# A nanobody against a Chryseobacterium DUF6876 protein

Our target was the DUF6876 domain-containing protein from Chryseobacterium.

Target sequence: MISNKHTKIKNSANDLYDIYTFPDKLYEYKEGHKMTEGINNIAVYENCFWLLDLILNQQDYPGLDCEVQNWELQKIENGLFDLSCSRENKMIIHEVKGLQTGFYFDDFTIMKKGNIFCLPIEKELY

Starting nanobody, numbered sequentially along the chain: QVQLQESGGGLVQAGGSLRLSCTTSGFTLSDYNTSWFRQAPGEEREFVGAINASGSITDYADSVKGRFTISRDNAKNTFYLQMNSLKTEDTAVYYCARFDSDYFVGSSWVWGQGTQVTVSS

The two are predicted to dock like this:
């Protein structure tokens, strides 16, 4: 998926953290899920494991029975974010609005492919 | 008040076709993404397909791609599900829904009442 920015440059977490690496290992996470080293790095350095937990807590909602989920955290104003999910970057089918967090960047996109959390640059590896 | 009402369900033989309609009121349909879901007995409600507000983007579950088509007629406050090449696996209650981006916990779909589609062999 391409996150479109039209009138100003957004400070995207993906611009810093989407670094291609050869897949060495997957880290174990909760509820039978795994994460790539890239996801682990940003979750540790930006203190955002809560985002992974939130995504897992949403999985019982209608429309999330697909293999590939594209989750986008977007800043609305300082300290206030919306989280949305789309099916393969086509249509948003789920949102959690009004999240209060000190997340530094303006946006961040995580993919969930089955039980694996990965970055958009890693989408073809898993 | 916001309302969605499905119609057009019924009994059809495998290989046949049905067209479902969702008539809406209480909101401006052209402002909203809308969707069809279905639920077979004993199963979770599953996504069938969606169409964005302008009608320019559609998305479908893999199980129905190539067989089902979503469309909308904003002037009639109605959107549709054309179901072709029906299989017995398509037997379910079909729900139309409007996406609602509210500050409540979790996903916000406003649902219709459902219409039964039964596909006999």
């Amino acid at each position: 998926m391409i996150s479109n920015k039209h009138t100003k440059i957004k400070n995207s977490a993906n611009d810093l953290y989407d670094i291609y690496t050869f897949p060495d290992k997957l880290y174990e996470y909760k509820e039978g899920h795994k994460m790539t080293e890239g996801i682990n790095n940003i979750a540790v350095y930006e203190n955002c494991f809560w985002l992974l937990d939130l995504i897992l807590n949403q999985q019982d909602y209608p429309g999330l029975d697909c293999e590939v989920q594209n989750w986008e955290l977007q800043k609305i104003e300082n300290g206030l974010f919306d989280l949305s999910c789309s099916r393969e970057n086509k249509m948003i089918i789920h949102e959690v609005k009004g999240l209060q967090t000190g997340f530094y960047f303006d946006d961040f996109t995580i993919m969930k492919k089955g039980n694996i959390f990965c970055l958009p640059i890693e989408k073809e590896l898993y | 008040q916001v309302q969605l009402q499905e119609s057009g369900g019924g009994l059809v033989q495998a290989g046949g076709s049905l067209r479902l309609s969702c008539t809406t009121s209480g909101f401006t349909l052209s402002d909203y993404n809308t969707s069809w879901f279905r639920q077979a007995p004993g199963e979770e409600r599953e996504f069938v397909g969606a169409i964005n507000a302008s009608g320019s983007i559609t998305d479908y579950a893999d199980s129905v791609k190539g067989r089902f088509t979503i469309s909308r007629d904003n002037a009639k406050n109605t959107f549709y599900l054309q179901m072709n090449s029906l299989k017995t696996e398509d037997t379910a209650v079909y729900y139309c829904a409007r996406f609602d981006s509210d500050y409540f916990v979790g996903s916000s779909w406003v649902w219709g009442q459902g219409t039964q589609v039964t596909v006999s062999s």

Every complex here was modelled, and every outcome was a prediction from those models rather than a measurement.

## CDR2 and the target's Arg87 to Met91 stretch

We began with Asp59Ser in the binder's CDR2, where the aspartate formed a salt bridge with target Arg87 and lay against Lys90. The variant ranked lower than the parent sequence, our best design at any given point. It could not be placed reliably on the target, but a short, neutral serine presumably gave up the attraction to the arginine.

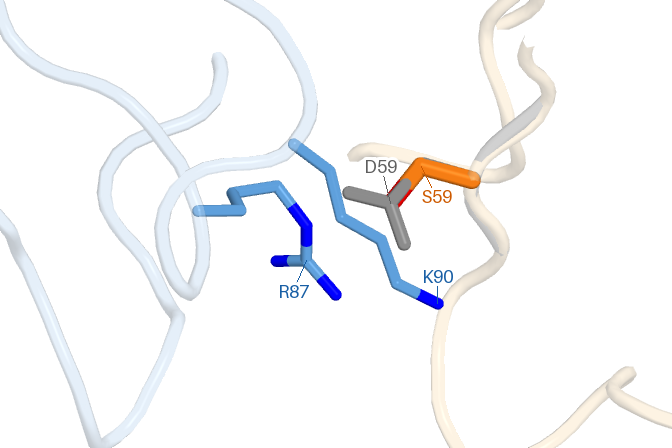
Asp59Ser is overlaid on the parent's pose near target Arg87 and Lys90, with the old side chain gray, the new one orange and target residues blue. Throughout, dashed lines are the polar contacts of just the one model drawn; a bond that most other predictions lack is treated as absent in the text.

Round two paired Asn52Val in CDR2 with Ser107Tyr in CDR3. The asparagine had rested on target Met91, while the serine touched target Tyr61 and hydrogen-bonded to His94. Computed binding went down, and both edits were dropped. No dependable pose emerged. Tyrosine may have been too large for the serine's place, though we could not separate the two effects.

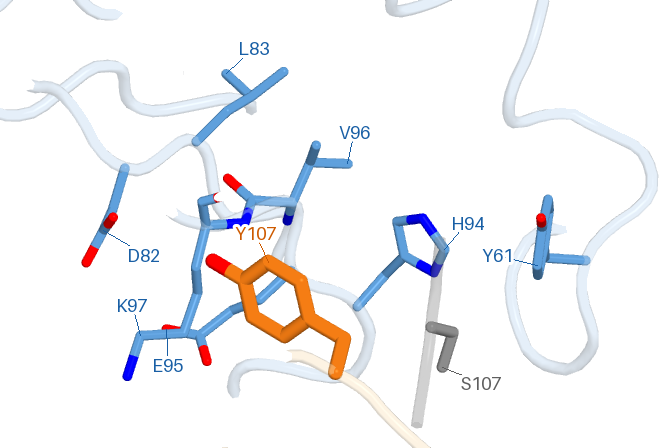
Ser107Tyr is overlaid on the parent's pose among target residues including Tyr61, His94 and Glu95.

Next came Ala50Met, at a CDR2 alanine whose methyl group met target Met91. This edit was predicted to weaken binding, so alanine stayed. The modelled arrangement was uncertain, but there was plausibly too little room for a long side chain against the target's own methionine.

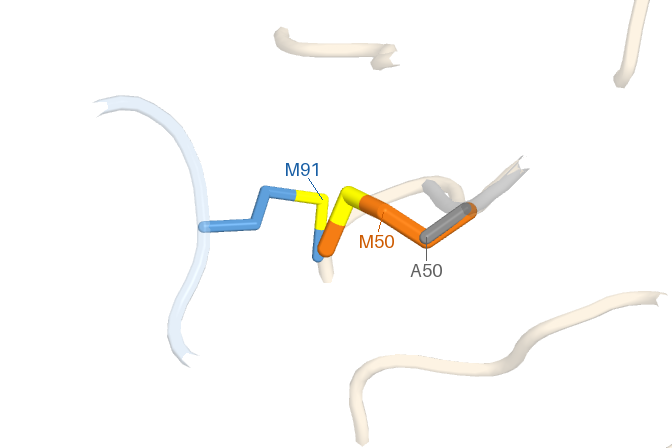
Ala50Met is overlaid on the parent's pose beside target Met91.

## CDR3, CDR1 and the target's Ile92 to Gly98 strand

Round four brought Asp102Glu and Val105Gly to CDR3. The aspartate had only grazed target Lys97, and the valine had no consistent partner. The pair ranked higher and entered the parent sequence. Binder Glu102 still just brushed the lysine, while the Gly105 backbone hydrogen-bonded to target Tyr61. Glycine can adopt backbone angles that valine resists, which may have helped the loop settle, although this round could not assign the credit.

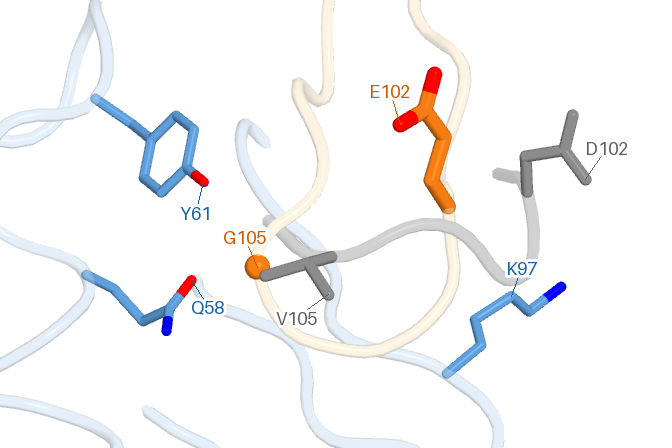
Val105Gly and Asp102Glu are shown with target Gln58, Tyr61 and Lys97.

On that background came Asn33Arg in CDR1 and Tyr103Asp in CDR3. Both old residues made only light contact, the asparagine with target Met91 and Ile92, the tyrosine with target Lys97. Predicted affinity decreased sharply, and neither edit was kept. The model offered no trustworthy placement, and losing such faint contacts hardly explained the drop. The arginine's bulk or either new charge may have been responsible.

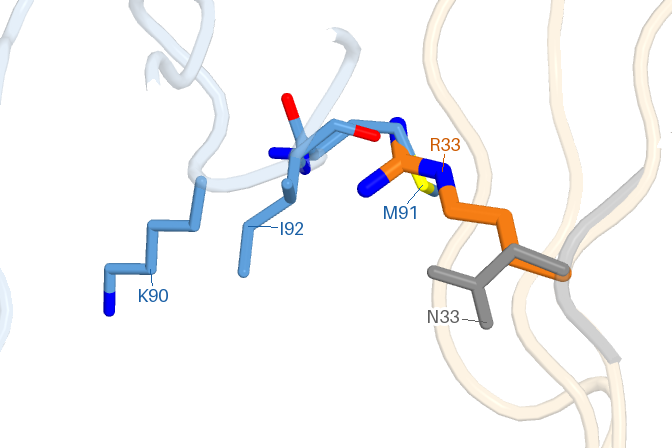
Asn33Arg is overlaid on the parent's pose near target Lys90, Met91 and Ile92.

Round six was Phe99Leu, replacing a CDR3 ring that lay across target Ile93, His94 and Glu95. The variant was superior by the score and became the parent sequence. Leucine sat against target Glu95, and binder Asn33 gained a hydrogen bond to the backbone of target Ile92. Notice that the new bond came from another loop: a smaller hydrophobic residue perhaps let CDR1 approach the strand.

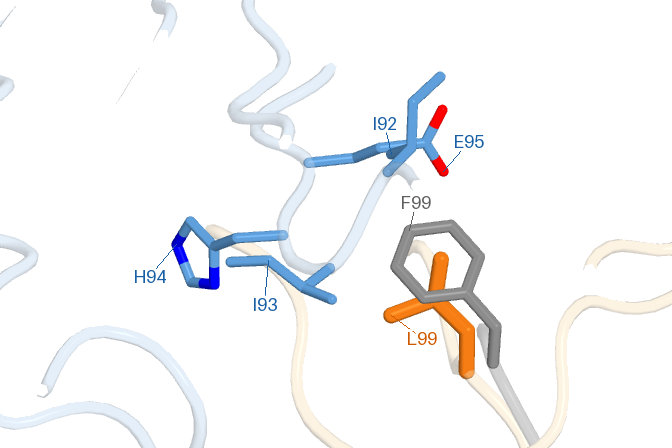
Phe99Leu is shown with target Ile92, Ile93, His94 and Glu95.

## The flanks at target Met91, Tyr61 and Arg87

Back in CDR2, Ile57Gln changed a residue that leaned on target Met91. Computed binding went down, and isoleucine was retained. The glutamine scarcely reached the methionine, which suggested that this spot preferred a nonpolar partner. The backbone hydrogen bond from binder Gly105 to target Tyr61, which came and went between models, reappeared but evidently did not compensate.

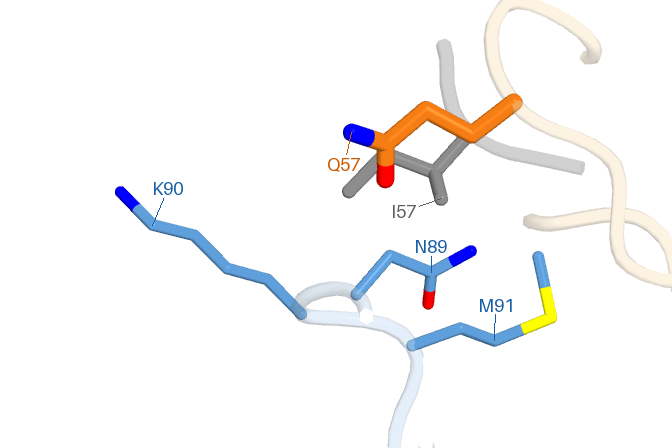
Ile57Gln is shown with target Asn89, Lys90 and Met91.

In round eight, Gly106Pro replaced a CDR3 glycine that skimmed target Gln58, Glu95 and Val96. Predicted affinity increased greatly, and the proline was carried forward. Its ring rested on target Tyr61. Contacts also formed between binder Ile57 and target Lys90, binder Leu99 and target Ile93, and binder Tyr103 and target Gly98. Proline restricts the backbone and pairs well with aromatic rings, so it may have both supplied a contact and held CDR3 in a suitable shape.

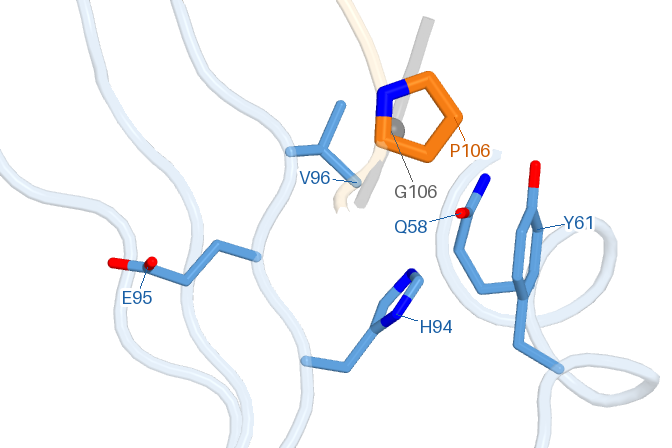
Gly106Pro is shown with target Gln58, Tyr61, His94, Glu95 and Val96.

Asp59Ser then came up again in the new parent sequence, where the aspartate touched target Met91 and still formed its salt bridge with Arg87. The variant ranked far lower and was discarded. Serine found no lasting partner, the binder shifted, and its Tyr103 and Phe104 lost contacts with target Gly98 and Lys97, respectively. With serine unfavorable on both backgrounds, the salt bridge looked like an anchor for the whole pose.

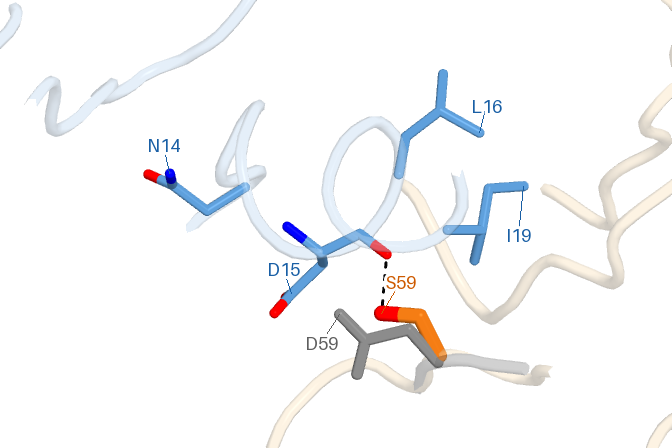
Asp59Ser is shown with the old binder laid onto the new pose, alongside target Asn14, Asp15, Leu16 and Ile19.

## Backbone and side chains from target Met91 to Gly98

Round ten combined Asn33Ile with Gly105Val. The asparagine hydrogen-bonded to the backbone of target Ile92, and the glycine by now shared a main-chain hydrogen bond with target Lys97. Together the edits were predicted to weaken binding greatly, and the parent sequence stood. No pose was convincing. Isoleucine has no side-chain group for hydrogen bonding, and valine might have distorted the loop, so either could have contributed.

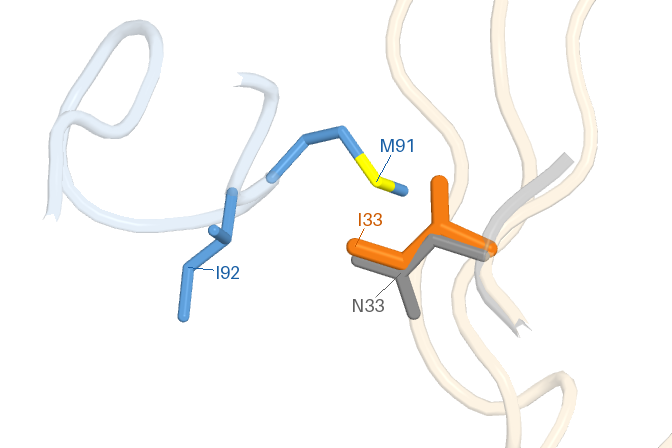
Asn33Ile is overlaid on the parent's pose near target Met91 and Ile92.

Then we had Ala50Trp with Phe104Gln. The alanine sat against target Met91, while the CDR3 phenylalanine covered target Gly98 and bonded backbone to backbone with Lys97. This pair was far inferior by the score and was set aside. Its position on the target was unresolved. Crowding by tryptophan would fit the earlier methionine result, but losing the phenyl ring could also have mattered.

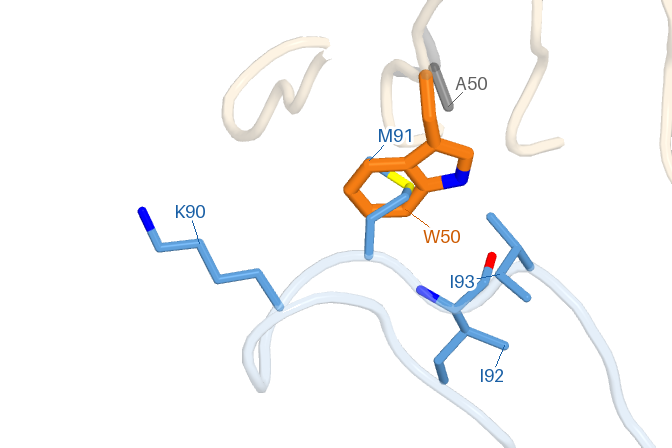
Ala50Trp is overlaid on the parent's pose near target Lys90, Met91, Ile92 and Ile93.

Tyr103Phe, in round twelve, took the hydroxyl off a ring lying against target Lys97 and Gly98. Computed binding was essentially unchanged, and tyrosine stayed. The new ring touched both residues only lightly, and binder Phe104 lost its backbone bond to target Lys97. Apparently neither that bond nor the hydroxyl was decisive.

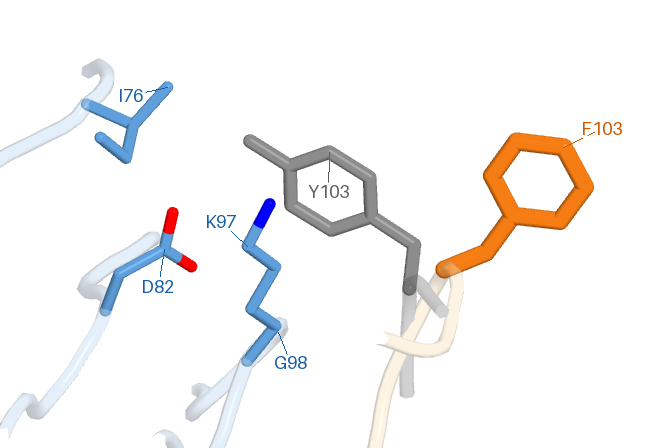
Tyr103Phe is shown with target Ile76, Asp82, Lys97 and Gly98.

Asn52Asp put a negative charge where the binder's asparagine met target Met91. It ranked about level with the parent sequence, which was retained. Aspartate kept the methionine contact, probably because its shape is so similar. Binder Tyr103 lost its contacts with target Lys97 and Gly98, and binder Phe104 its backbone bond, again suggesting some tolerance in that part of CDR3.

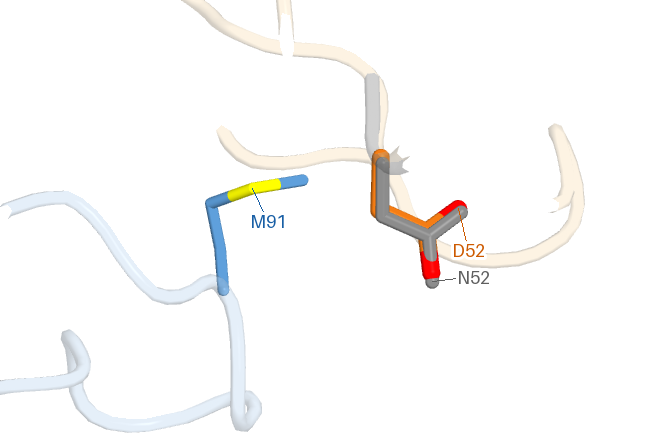
Asn52Asp is shown beside target Met91.

Round fourteen joined Asn33Phe to Ser101Val. The asparagine bonded to the backbone of target Ile92, and the CDR3 serine hydrogen-bonded to target Glu95 while touching Lys97. Predicted affinity decreased steeply, so both edits were left behind. The complex was too uncertain to read contacts from. Neither new side chain could hydrogen-bond, which may have left polar target groups unpartnered, though each edit's share was unknown.

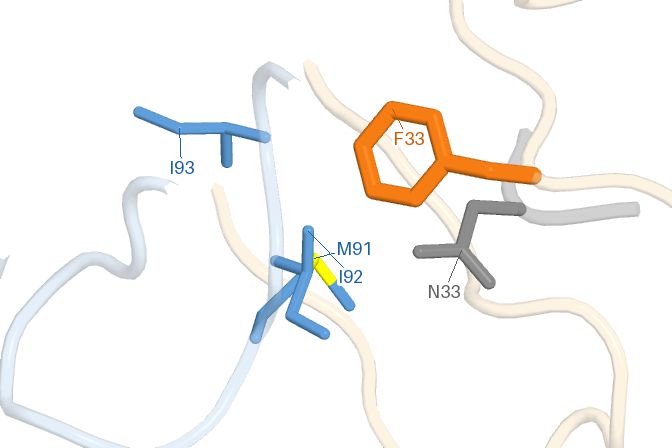
Asn33Phe is shown with target Met91, Ile92 and Ile93.

Asn33Gly then changed that CDR1 position alone, removing the amide that reached the backbone of target Ile92. Computed binding went far down, and asparagine remained. Glycine made no persistent contact, and binder Ile57, Leu99 and Tyr103 came away from target Lys90, Ile92 and Lys97, respectively. Added bulk could not be blamed here. The asparagine's hydrogen bond likely helped align the loops, a reading consistent with the paired arginine, isoleucine and phenylalanine variants.

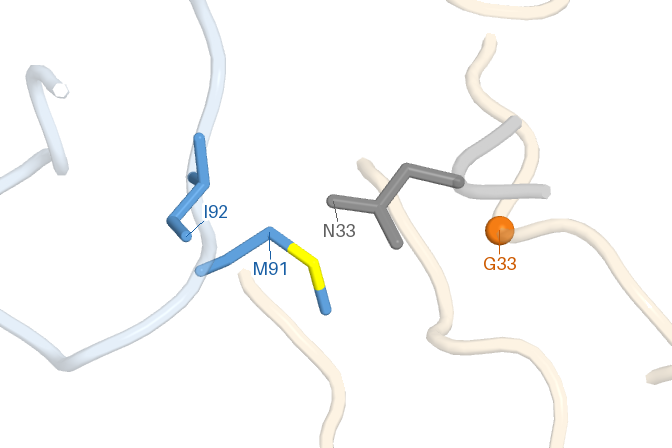
Asn33Gly is shown with target Met91 and Ile92.

With Ala50Leu we returned to the binder methyl group facing target Met91. The variant ranked much lower and was not kept. It gave no reliable binding geometry. Methionine, tryptophan and leucine are all hydrophobic, so the likely common problem was their size.

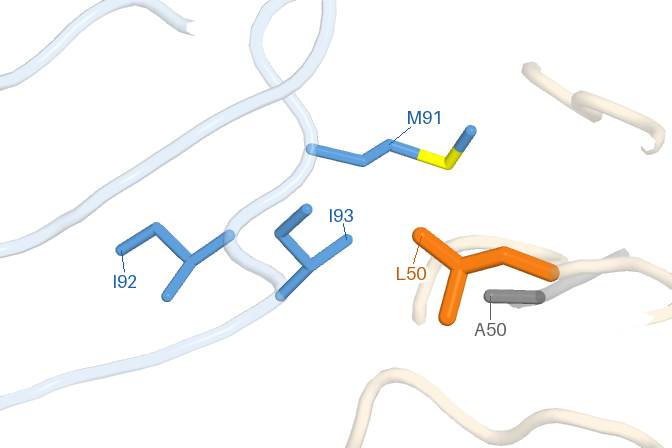
Ala50Leu is shown with target Met91, Ile92 and Ile93.

Gly105Glu added an acidic side chain where the binder's backbone paired with that of target Lys97. It was predicted to weaken binding severely, and glycine stayed. The model did not settle on a credible pose. You might have expected attraction to the lysine, but together with the valine results, this suggested a need for glycine's small size or backbone freedom.

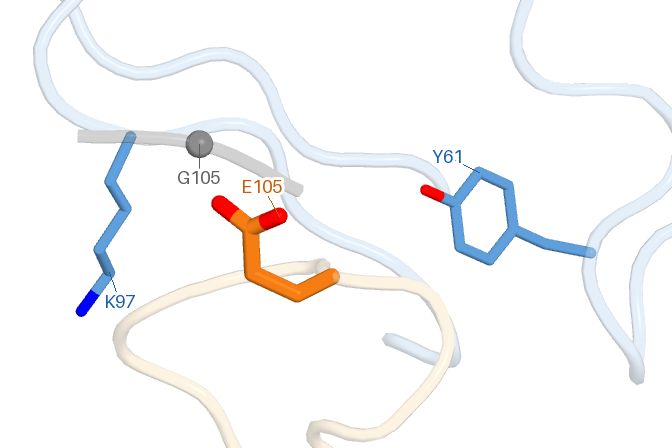
Gly105Glu is overlaid on the parent's pose near target Tyr61 and Lys97.

## The whole interface

The best design of the series was the parent sequence from round eight, carrying Phe99Leu, Asp102Glu, Val105Gly and Gly106Pro. It ranked far higher than the start, and its interface was predicted with confidence.

Its sequence was: QVQLQESGGGLVQAGGSLRLSCTTSGFTLSDYNTSWFRQAPGEEREFVGAINASGSITDYADSVKGRFTISRDNAKNTFYLQMNSLKTEDTAVYYCARLDSEYFGPSSWVWGQGTQVTVSS

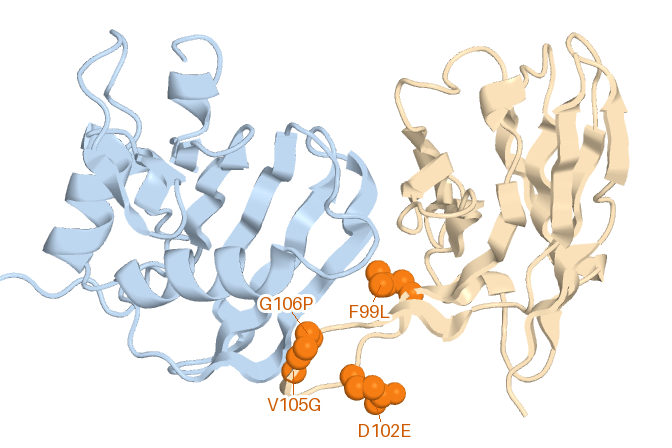
The final complex is shown with the target pale blue, the binder pale orange and the side chains that differ from the start as orange spheres.

So what did this target want from a binder? In CDR2, the predictions favored an acidic Asp59 opposite target Arg87, with a small Ala50 and a nonpolar Ile57 against target Met91. In CDR1 they favored Asn33, whose amide bonded to the backbone of target Ile92.

In CDR3, they preferred leucine to phenylalanine at 99, along with Gly105 against the backbone of target Lys97 and Pro106 on target Tyr61. Binder Ser101 and Ser107 hydrogen-bonded to target Glu95 and His94, respectively, although neither was edited alone. The binder's aromatic Phe37, Trp109 and Trp111 gathered around target Pro62 but were never varied.

The models tolerated aspartate at binder position 52 and phenylalanine at 103. They argued against adding bulk at 50, putting valine or glutamate at 105, making 57 polar, or giving up the amide at 33 or the charge at 59.